Editing an antibody against a DUF3368 protein

The starting design is an antibody Fv that sits across several helices and loops of its target, a DUF3368 domain-containing protein from a Chloroflexota bacterium. All structures and binding changes here are computer predictions, not lab measurements.

Target: MTVVISNTTPFVGLSITGNFESLKTLFGEIKIPEAVYQEMIVAGATRPGAAEMLHGITNGWIRVEAVHPSNTLITLKVDLDDGEAEAIALALQTKADLVLLDERKARAKAKALGLDITGTVGIILLAHRKGLDVDVASALARLKEQGFRISDQLYQRVLRDANTDQADE

Starting design: VH: EVKLDETGGGLVQPGRPMKLSCVASGFHPISYRLNWVRQSPEKGLEWVAQISLDQGITETYYSDSVKGRFTISRDDSKSSVYLQMNNLRVEDMGIYYCTGGKQFIRYWGQGTSVTVSS VL: DVVMTQTPLSLPVSLGDQASISCRSSQSLDPLVTLMLFRWYLQKPGQSPKVLIYKISDRASGVPDRFSGSGSGTDFTLKISRVEAEDLGVYFCSQGLPHSITFGGGTKLEIK

Folding the sequences together gives this model.
Amino acid sequence: MTVVISNTTPFVGLSITGNFESLKTLFGEIKIPEAVYQEMIVAGATRPGAAEMLHGITNGWIRVEAVHPSNTLITLKVDLDDGEAEAIALALQTKADLVLLDERKARAKAKALGLDITGTVGIILLAHRKGLDVDVASALARLKEQGFRISDQLYQRVLRDANTDQADE
Amino acid sequence: EVKLDETGGGLVQPGRPMKLSCVASGFHPISYRLNWVRQSPEKGLEWVAQISLDQGITETYYSDSVKGRFTISRDDSKSSVYLQMNNLRVEDMGIYYCTGGKQFIRYWGQGTSVTVSS
Amino acid sequence: DVVMTQTPLSLPVSLGDQASISCRSSQSLDPLVTLMLFRWYLQKPGQSPKVLIYKISDRASGVPDRFSGSGSGTDFTLKISRVEAEDLGVYFCSQGLPHSITFGGGTKLEIK
């Protein structure tokens, strides 16, 4: 069983691009820390992705997991918000195969700890490569429109990679 | 489940090139982090290079001893990683392993031998 | 760069003995990085290295509980409580950053 942990932002991003179901298709089960549940379901019930996340929790493919108190978690929270710190701590606790993170500091910390990561943009590209019905250019444009920070270099690189597999001629 | 199969080693003269291949199966596509590690009697185990993906973008890293001479690359359609070794030196001689997997370095191939001799 | 020094270089033992292998690093790294990336490997004759212990003390799948790892900072130890014939080979430690890994020089475990 592949263990995948996610922060909040990948759910928001996949929701606003209309690709939330790709998370289930690509990863099967996803675990989230309690801070992510609090942020999305308790505090943010009207934000993009909240309804879909609650549905995934109810259907059992999104699981809320406790993060054990530790000096590691305290150290991570110095530089990271609660959701990010708990996602990384949970990944260490569960020996996760993959962590879904979008924030630059959180991604850098996870990589330095030897964790394998991706983010919303990488998930969109993966879904496209797996033959799911994803318009990569439209999804990236929607993400930028909604305030997602995507570097110009990443944006262009992902568009080029998606176009090498194009079948729309 | 996870398999790493190295090929391409052999005898080569100093200053000449050689290309190693590693066929990797059973890896999760998006966490496709692989290394080349070499082993010689003189230096023991030595990390050489790494290739990974971050959001679909290839990232590569090299030890100082090979930087500028070696290039690591991947071809996902063939589940393969390559090590292009240019301007080979006697000190590059050894058994080259492809390594990677869950929890950083977990799996090793059986290795391919590189002999650098005139 | 971090230099990993293993002692002893050769360790002859009788079957059933306890064995202890030391690994020392030239400098301390971030404790969490060390925890996540520190490894012990075993290379049996004619084989490639295999992970024995990760995260300083976590046994890899199929590794018997007679193997234990410990340590922190710059000092790390692998212990074998009752050596068996299948334990023969060369033991390596490793540490470093994800893209700057260094290995110890190895400890050859030999049955007398």

Numbering is sequential along each chain. Heavy-chain D54 and E59 form salt bridges with target K111, heavy-chain K102 pairs with target D97, and heavy-chain Q55 hydrogen-bonds to the target backbone at V121 and G122. Light-chain L32 and M36 rest against target L113. Each step edits the template, the best design so far.

Q: Heavy-chain S52 and F104 have no stable contact with the target. What do S52D and F104Q do together?

A: The modelled interface improves, and both edits enter the template. D52 forms a salt bridge with target K111, while Q104 hydrogen-bonds to the backbone of target L92 and lies against K95. Either new interaction could explain the gain.

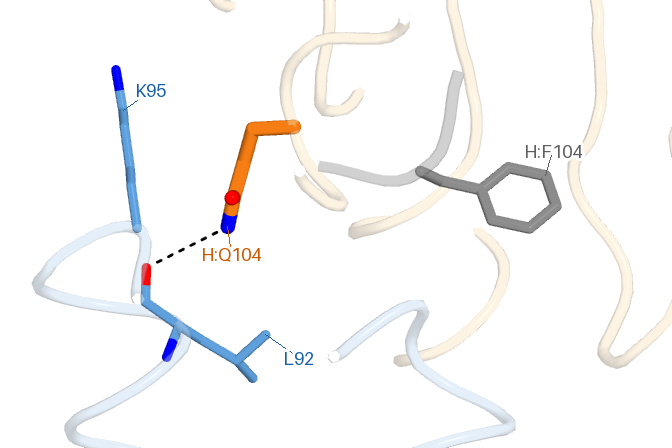
Heavy-chain F104Q, with the old side chain in gray overlaid on the new pose, the new one in orange, and target L92 and K95 in blue. Dashes in these pictures mark polar contacts in a single prediction; the description keeps to bonds found in a majority of the models.

Q: Heavy-chain R106 also lacks a steady partner. What follows from reversing its charge with R106E?

A: The design ranks better and becomes the template. E106 makes no lasting contact either, so the contacts do not explain the gain.

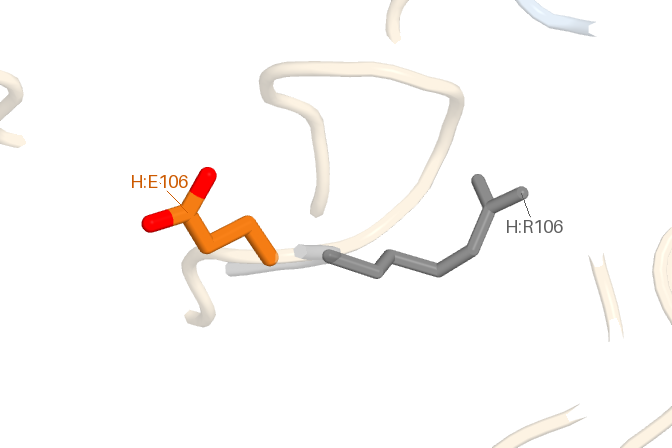
Heavy-chain R106E, with no target residue near enough to draw.

Q: Heavy-chain D54 pairs with target R107 and K111, and light-chain L37 touches target L113. What about the aromatics D54Y and L37W?

A: This ranks far worse, and the template stays. The binder cannot be placed reliably. Lost charge pairing, added bulk or both may be responsible.

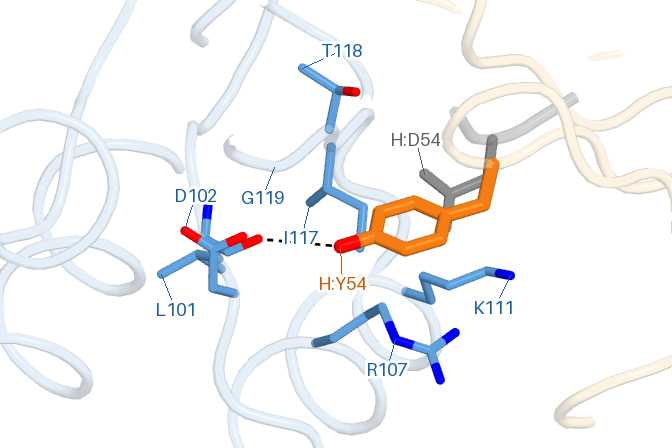
Heavy-chain D54Y near target R107, K111 and I117.

Q: Light-chain G96 has no regular target contact. Does G96S matter?

A: The ranking is about the same, and the edit is set aside. Serine finds no partner either, which probably explains the indifference.

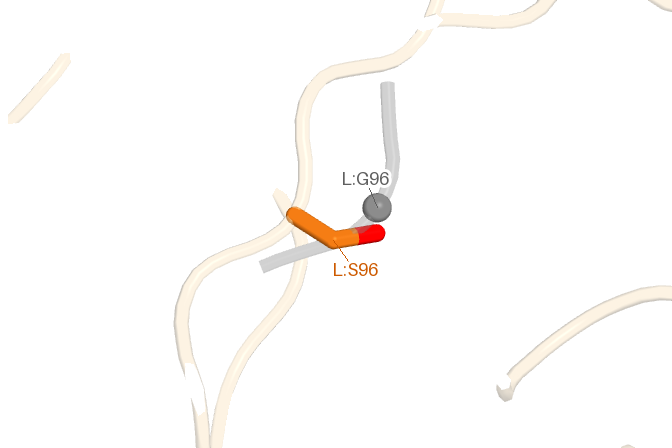
Light-chain G96S, with no target residue in drawing range.

Q: Heavy-chain Q55 hydrogen-bonds to the target backbone at G119, V121 and G122, heavy-chain Q104 has no steady contact in this template, and light-chain L37 meets target L113. How do Q55N, Q104L and L37Y fare?

A: The modelled interface deteriorates sharply, with no dependable binding pose, and none is kept. Asparagine may be too short to reach the backbone as glutamine does, but its effect cannot be separated from the other edits.

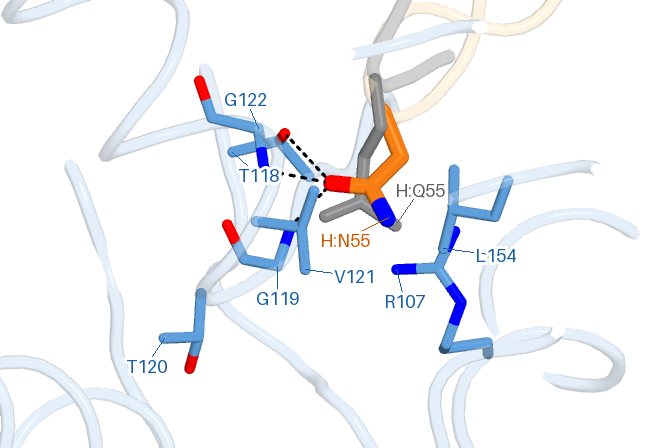
Heavy-chain Q55N near target G119, V121 and G122.

Q: Light-chain L35 does not consistently touch the target. What if L35K puts a charge there?

A: The ranking holds about level, and the template is unchanged. The lysine engages nothing steadily. Heavy-chain Q55 loses its bond to target V121, apparently at little cost.

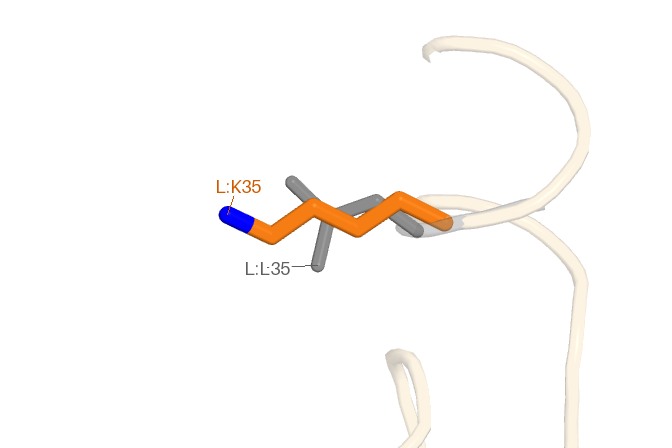
Light-chain L35K, with no target residue close enough to show.

Q: Heavy-chain Q103 grazes target K95 and G114, while light-chain L37 leans on target L113. What comes of Q103G with L37Y?

A: The pair ranks far worse and is dropped. Yet Y37 hydrogen-bonds to the target backbone at K111, A112 and G114, while G103 still grazes G114. Heavy-chain D54 and Q55 each lose some contact, so accommodating the ring may disturb the fit elsewhere. The glycine could also loosen its loop.

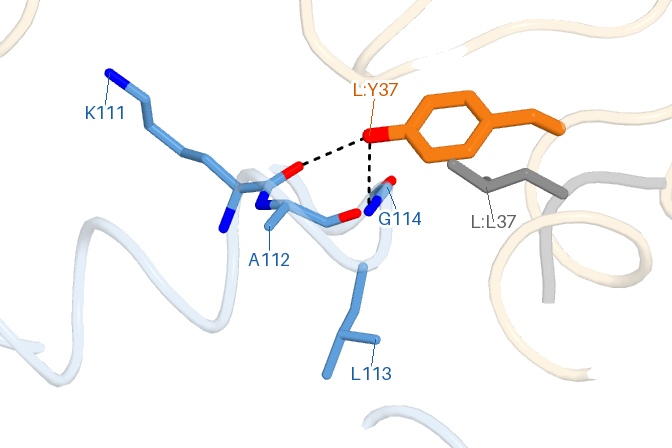
Light-chain L37Y beside target K111, A112, L113 and G114.

Q: Heavy-chain Q55 bonds to the target backbone, and heavy-chain G101 brushes target D116. What happens with Q55F and G101T?

A: The modelled interface deteriorates greatly, so the template stands. F55 lies against target T118 and G122, but its side chain cannot hydrogen-bond. That loss is a plausible cause, although T101, still only brushing target D116, may contribute.

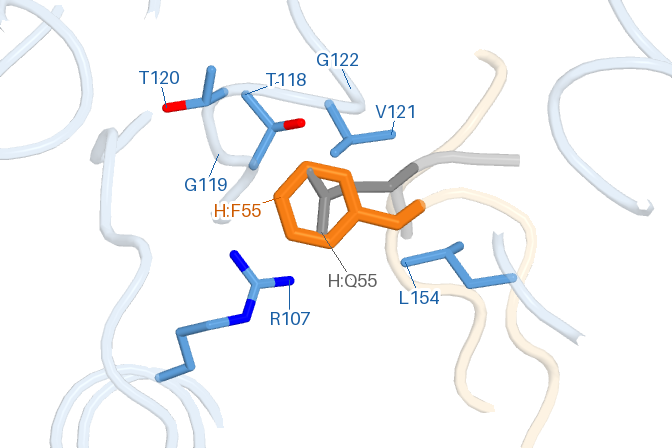
Heavy-chain Q55F near target T118, G119 and G122.

Q: Heavy-chain D54 has salt bridges to target R107 and K111. What does D54Y do alone?

A: It ranks far worse and is discarded. Tyrosine contacts target R107, I117 and T118 and hydrogen-bonds to the backbone of L101, but both salt bridges vanish. This basic patch seems to favor a small, negatively charged partner over extra packing.

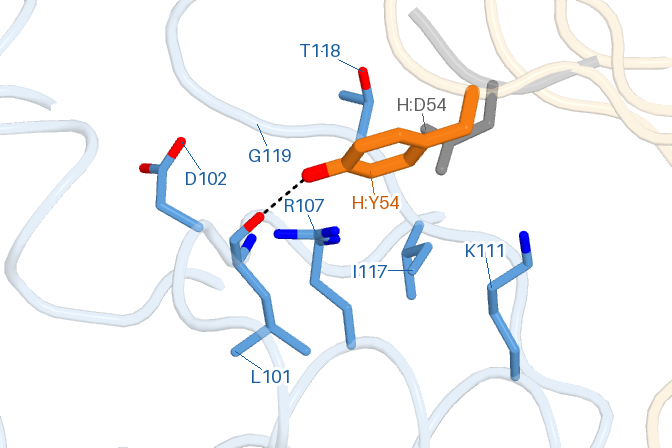
Heavy-chain D54Y among target L101, R107, K111, I117 and T118.

Q: Heavy-chain G101 skims target D116, light-chain M36 touches target L92, and light-chain G96 has no steady partner. How does a step combining G101V, M36Q and G96S turn out?

A: It ranks better, and all three join the template. Q36 touches both target L92 and L113, V101 still skims target D116, and S96 remains unpartnered. G96S alone changed little, which hints at the other two edits without separating them.

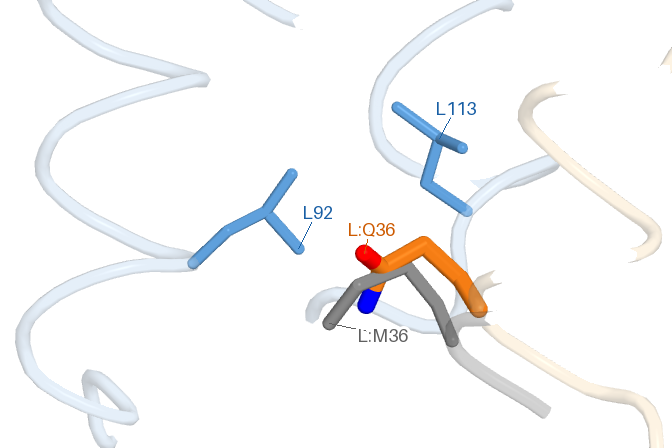
Light-chain M36Q beside target L92 and L113.

Q: Heavy-chain P29 grazes target L126 and R129, heavy-chain D54 pairs with target R107 and K111, and light-chain L37 contacts target L113 and G114. What about P29L, D54N and L37E?

A: The design ranks far worse, its placement is uncertain, and the template is retained. Neutralizing D54 would remove its salt bridges, consistent with the tyrosine result, though the other edits may also hurt.

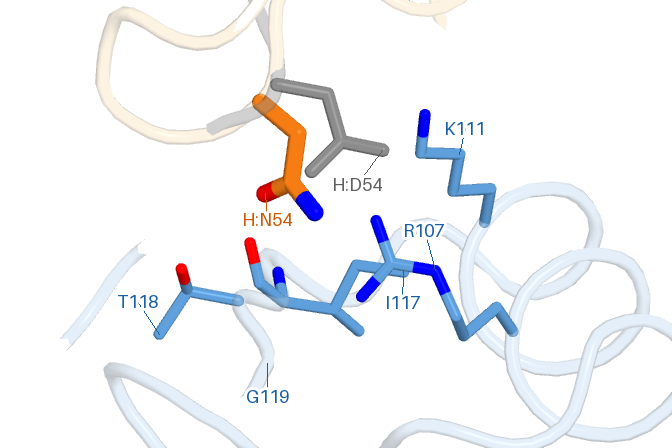
Heavy-chain D54N near target R107 and K111.

Q: Heavy-chain Q104 now bonds to the backbone of target L92 and touches K95. Light-chain Q36 and L37 together cover target L92, L113 and G114. What do Q104D, Q36L and L37M change?

A: The modelled interface deteriorates, and the edits are left behind. L36 and M37 keep their predecessors' contacts, whereas D104 hardly reaches target L92 and K95. The shorter side chain's lost hydrogen bond is a possible explanation.

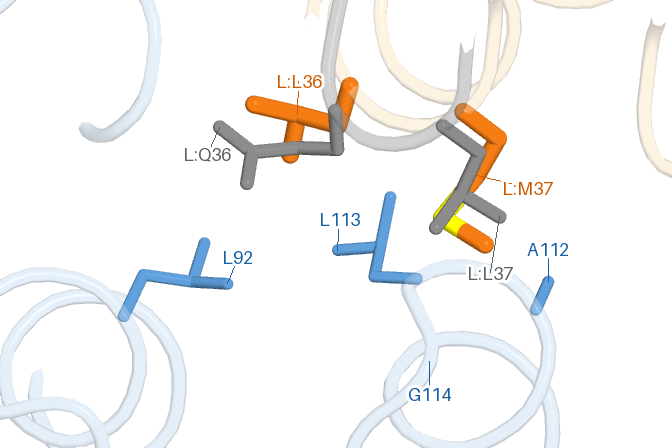
Light-chain L37M and Q36L beside target L92, L113 and G114.

Q: Heavy-chain P29 lightly touches target L126 and R129, and the backbone of heavy-chain G56 hydrogen-bonds to target R157. Where do P29K and G56I lead?

A: They rank worse and are not adopted. I56 nestles against target L125, R157, V158 and D161 but loses the backbone bond, while K29 only grazes target R129. Replacing glycine or proline may disturb a useful loop shape.

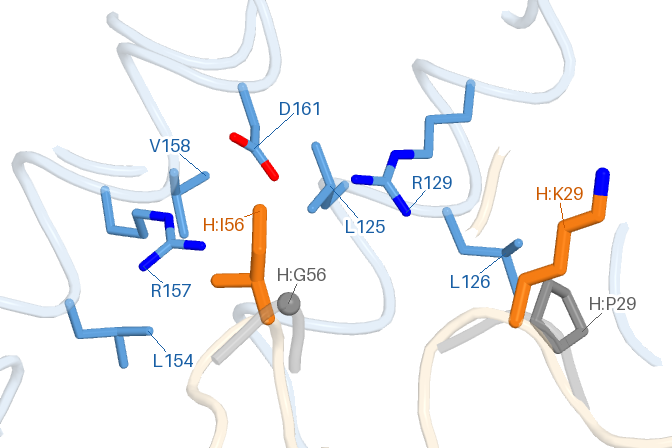
Heavy-chain G56I and P29K near target L125, R129, R157 and D161.

Q: Light-chain V33 sits against target A112. What is the effect of V33W?

A: The modelled interface deteriorates steeply, so valine stays. Tryptophan touches target A112 and L113, but the binder shifts. Despite some new contacts, heavy-chain H28 loses target L98 and heavy-chain I30 loses target G122 and L126. The ring is probably too large for the original fit.

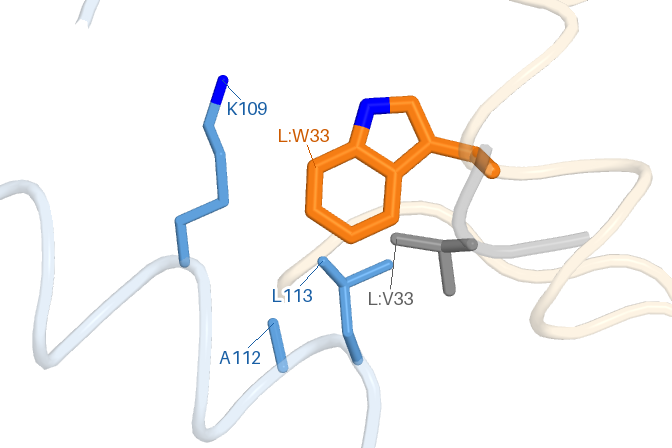
Light-chain V33W beside target K109, A112 and L113.

Q: Heavy-chain S31 and Q104 hydrogen-bond to the target backbone at I117 and L92, respectively. What if S31G and Q104G remove those side chains?

A: The result ranks worse, and neither edit is kept. The glycines make only glancing contacts, and both bonds disappear. Either loss, or greater loop flexibility, could account for the decline.

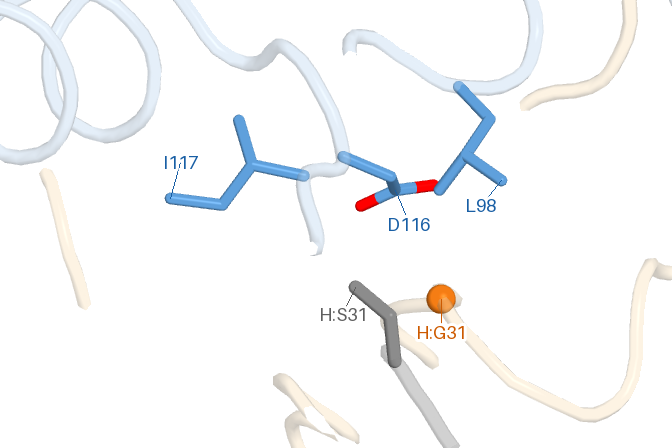
Heavy-chain S31G near target L98, D116 and I117.

Q: Heavy-chain Q103 hydrogen-bonds to target D97 in this template, and light-chain Q36 touches target L92 and L113. How do Q103W and Q36L compare?

A: They rank far worse, leaving the template intact. W103 bonds to the target backbone at K95, A96 and G114 but gives up D97. L36 loses target L92, and heavy-chain Q104 loses target L92 and K95. Tryptophan may displace its neighbor, though neither edit is tested alone.

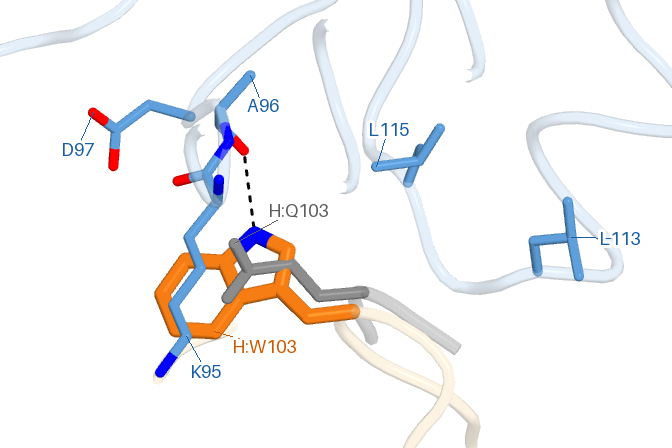
Heavy-chain Q103W near target K95, A96 and D97, with the old binder overlaid on the new pose.

The best design carries heavy-chain S52D, G101V, F104Q and R106E with light-chain M36Q and G96S. It ranks far better than the start, and its interface is predicted with confidence.

Final design: VH: EVKLDETGGGLVQPGRPMKLSCVASGFHPISYRLNWVRQSPEKGLEWVAQIDLDQGITETYYSDSVKGRFTISRDDSKSSVYLQMNNLRVEDMGIYYCTGVKQQIEYWGQGTSVTVSS VL: DVVMTQTPLSLPVSLGDQASISCRSSQSLDPLVTLQLFRWYLQKPGQSPKVLIYKISDRASGVPDRFSGSGSGTDFTLKISRVEAEDLGVYFCSQSLPHSITFGGGTKLEIK

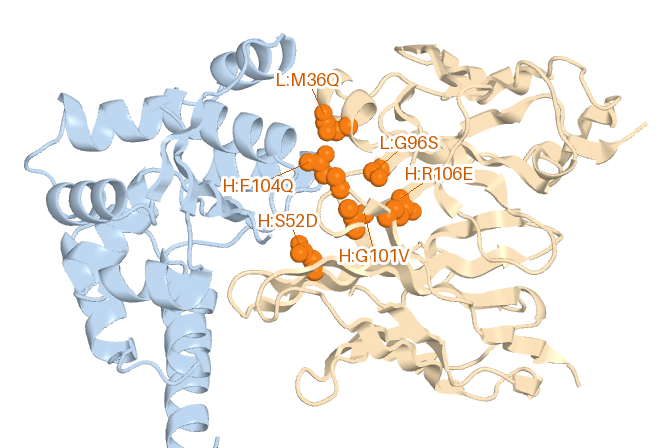
The final complex, with the target in pale blue, the binder in pale orange and side chains that differ from the start as orange spheres.

Against this target, the predictions favor heavy-chain aspartates at 52 and 54 facing target K111, with D54 also reaching target R107 and having the clearer evidence. They favor polar side chains that reach the target backbone, namely heavy-chain S31, R33, Q55 and Q104, while heavy-chain K102 and Q103 meet target D97. Moderate-sized hydrophobic residues supply packing: heavy-chain I30 and I57 on the helices, and light-chain V33 and L37, alongside Q36, around target A112 to G114.

The predictions argue most directly against tyrosine at heavy-chain 54 and tryptophan at light-chain 33. Combined edits also suggest caution about replacing heavy-chain Q55, G56, Q103 or Q104, or light-chain L37. Larger side chains often add contacts here, yet those designs rank worse when existing salt bridges, hydrogen bonds or the overall fit are lost.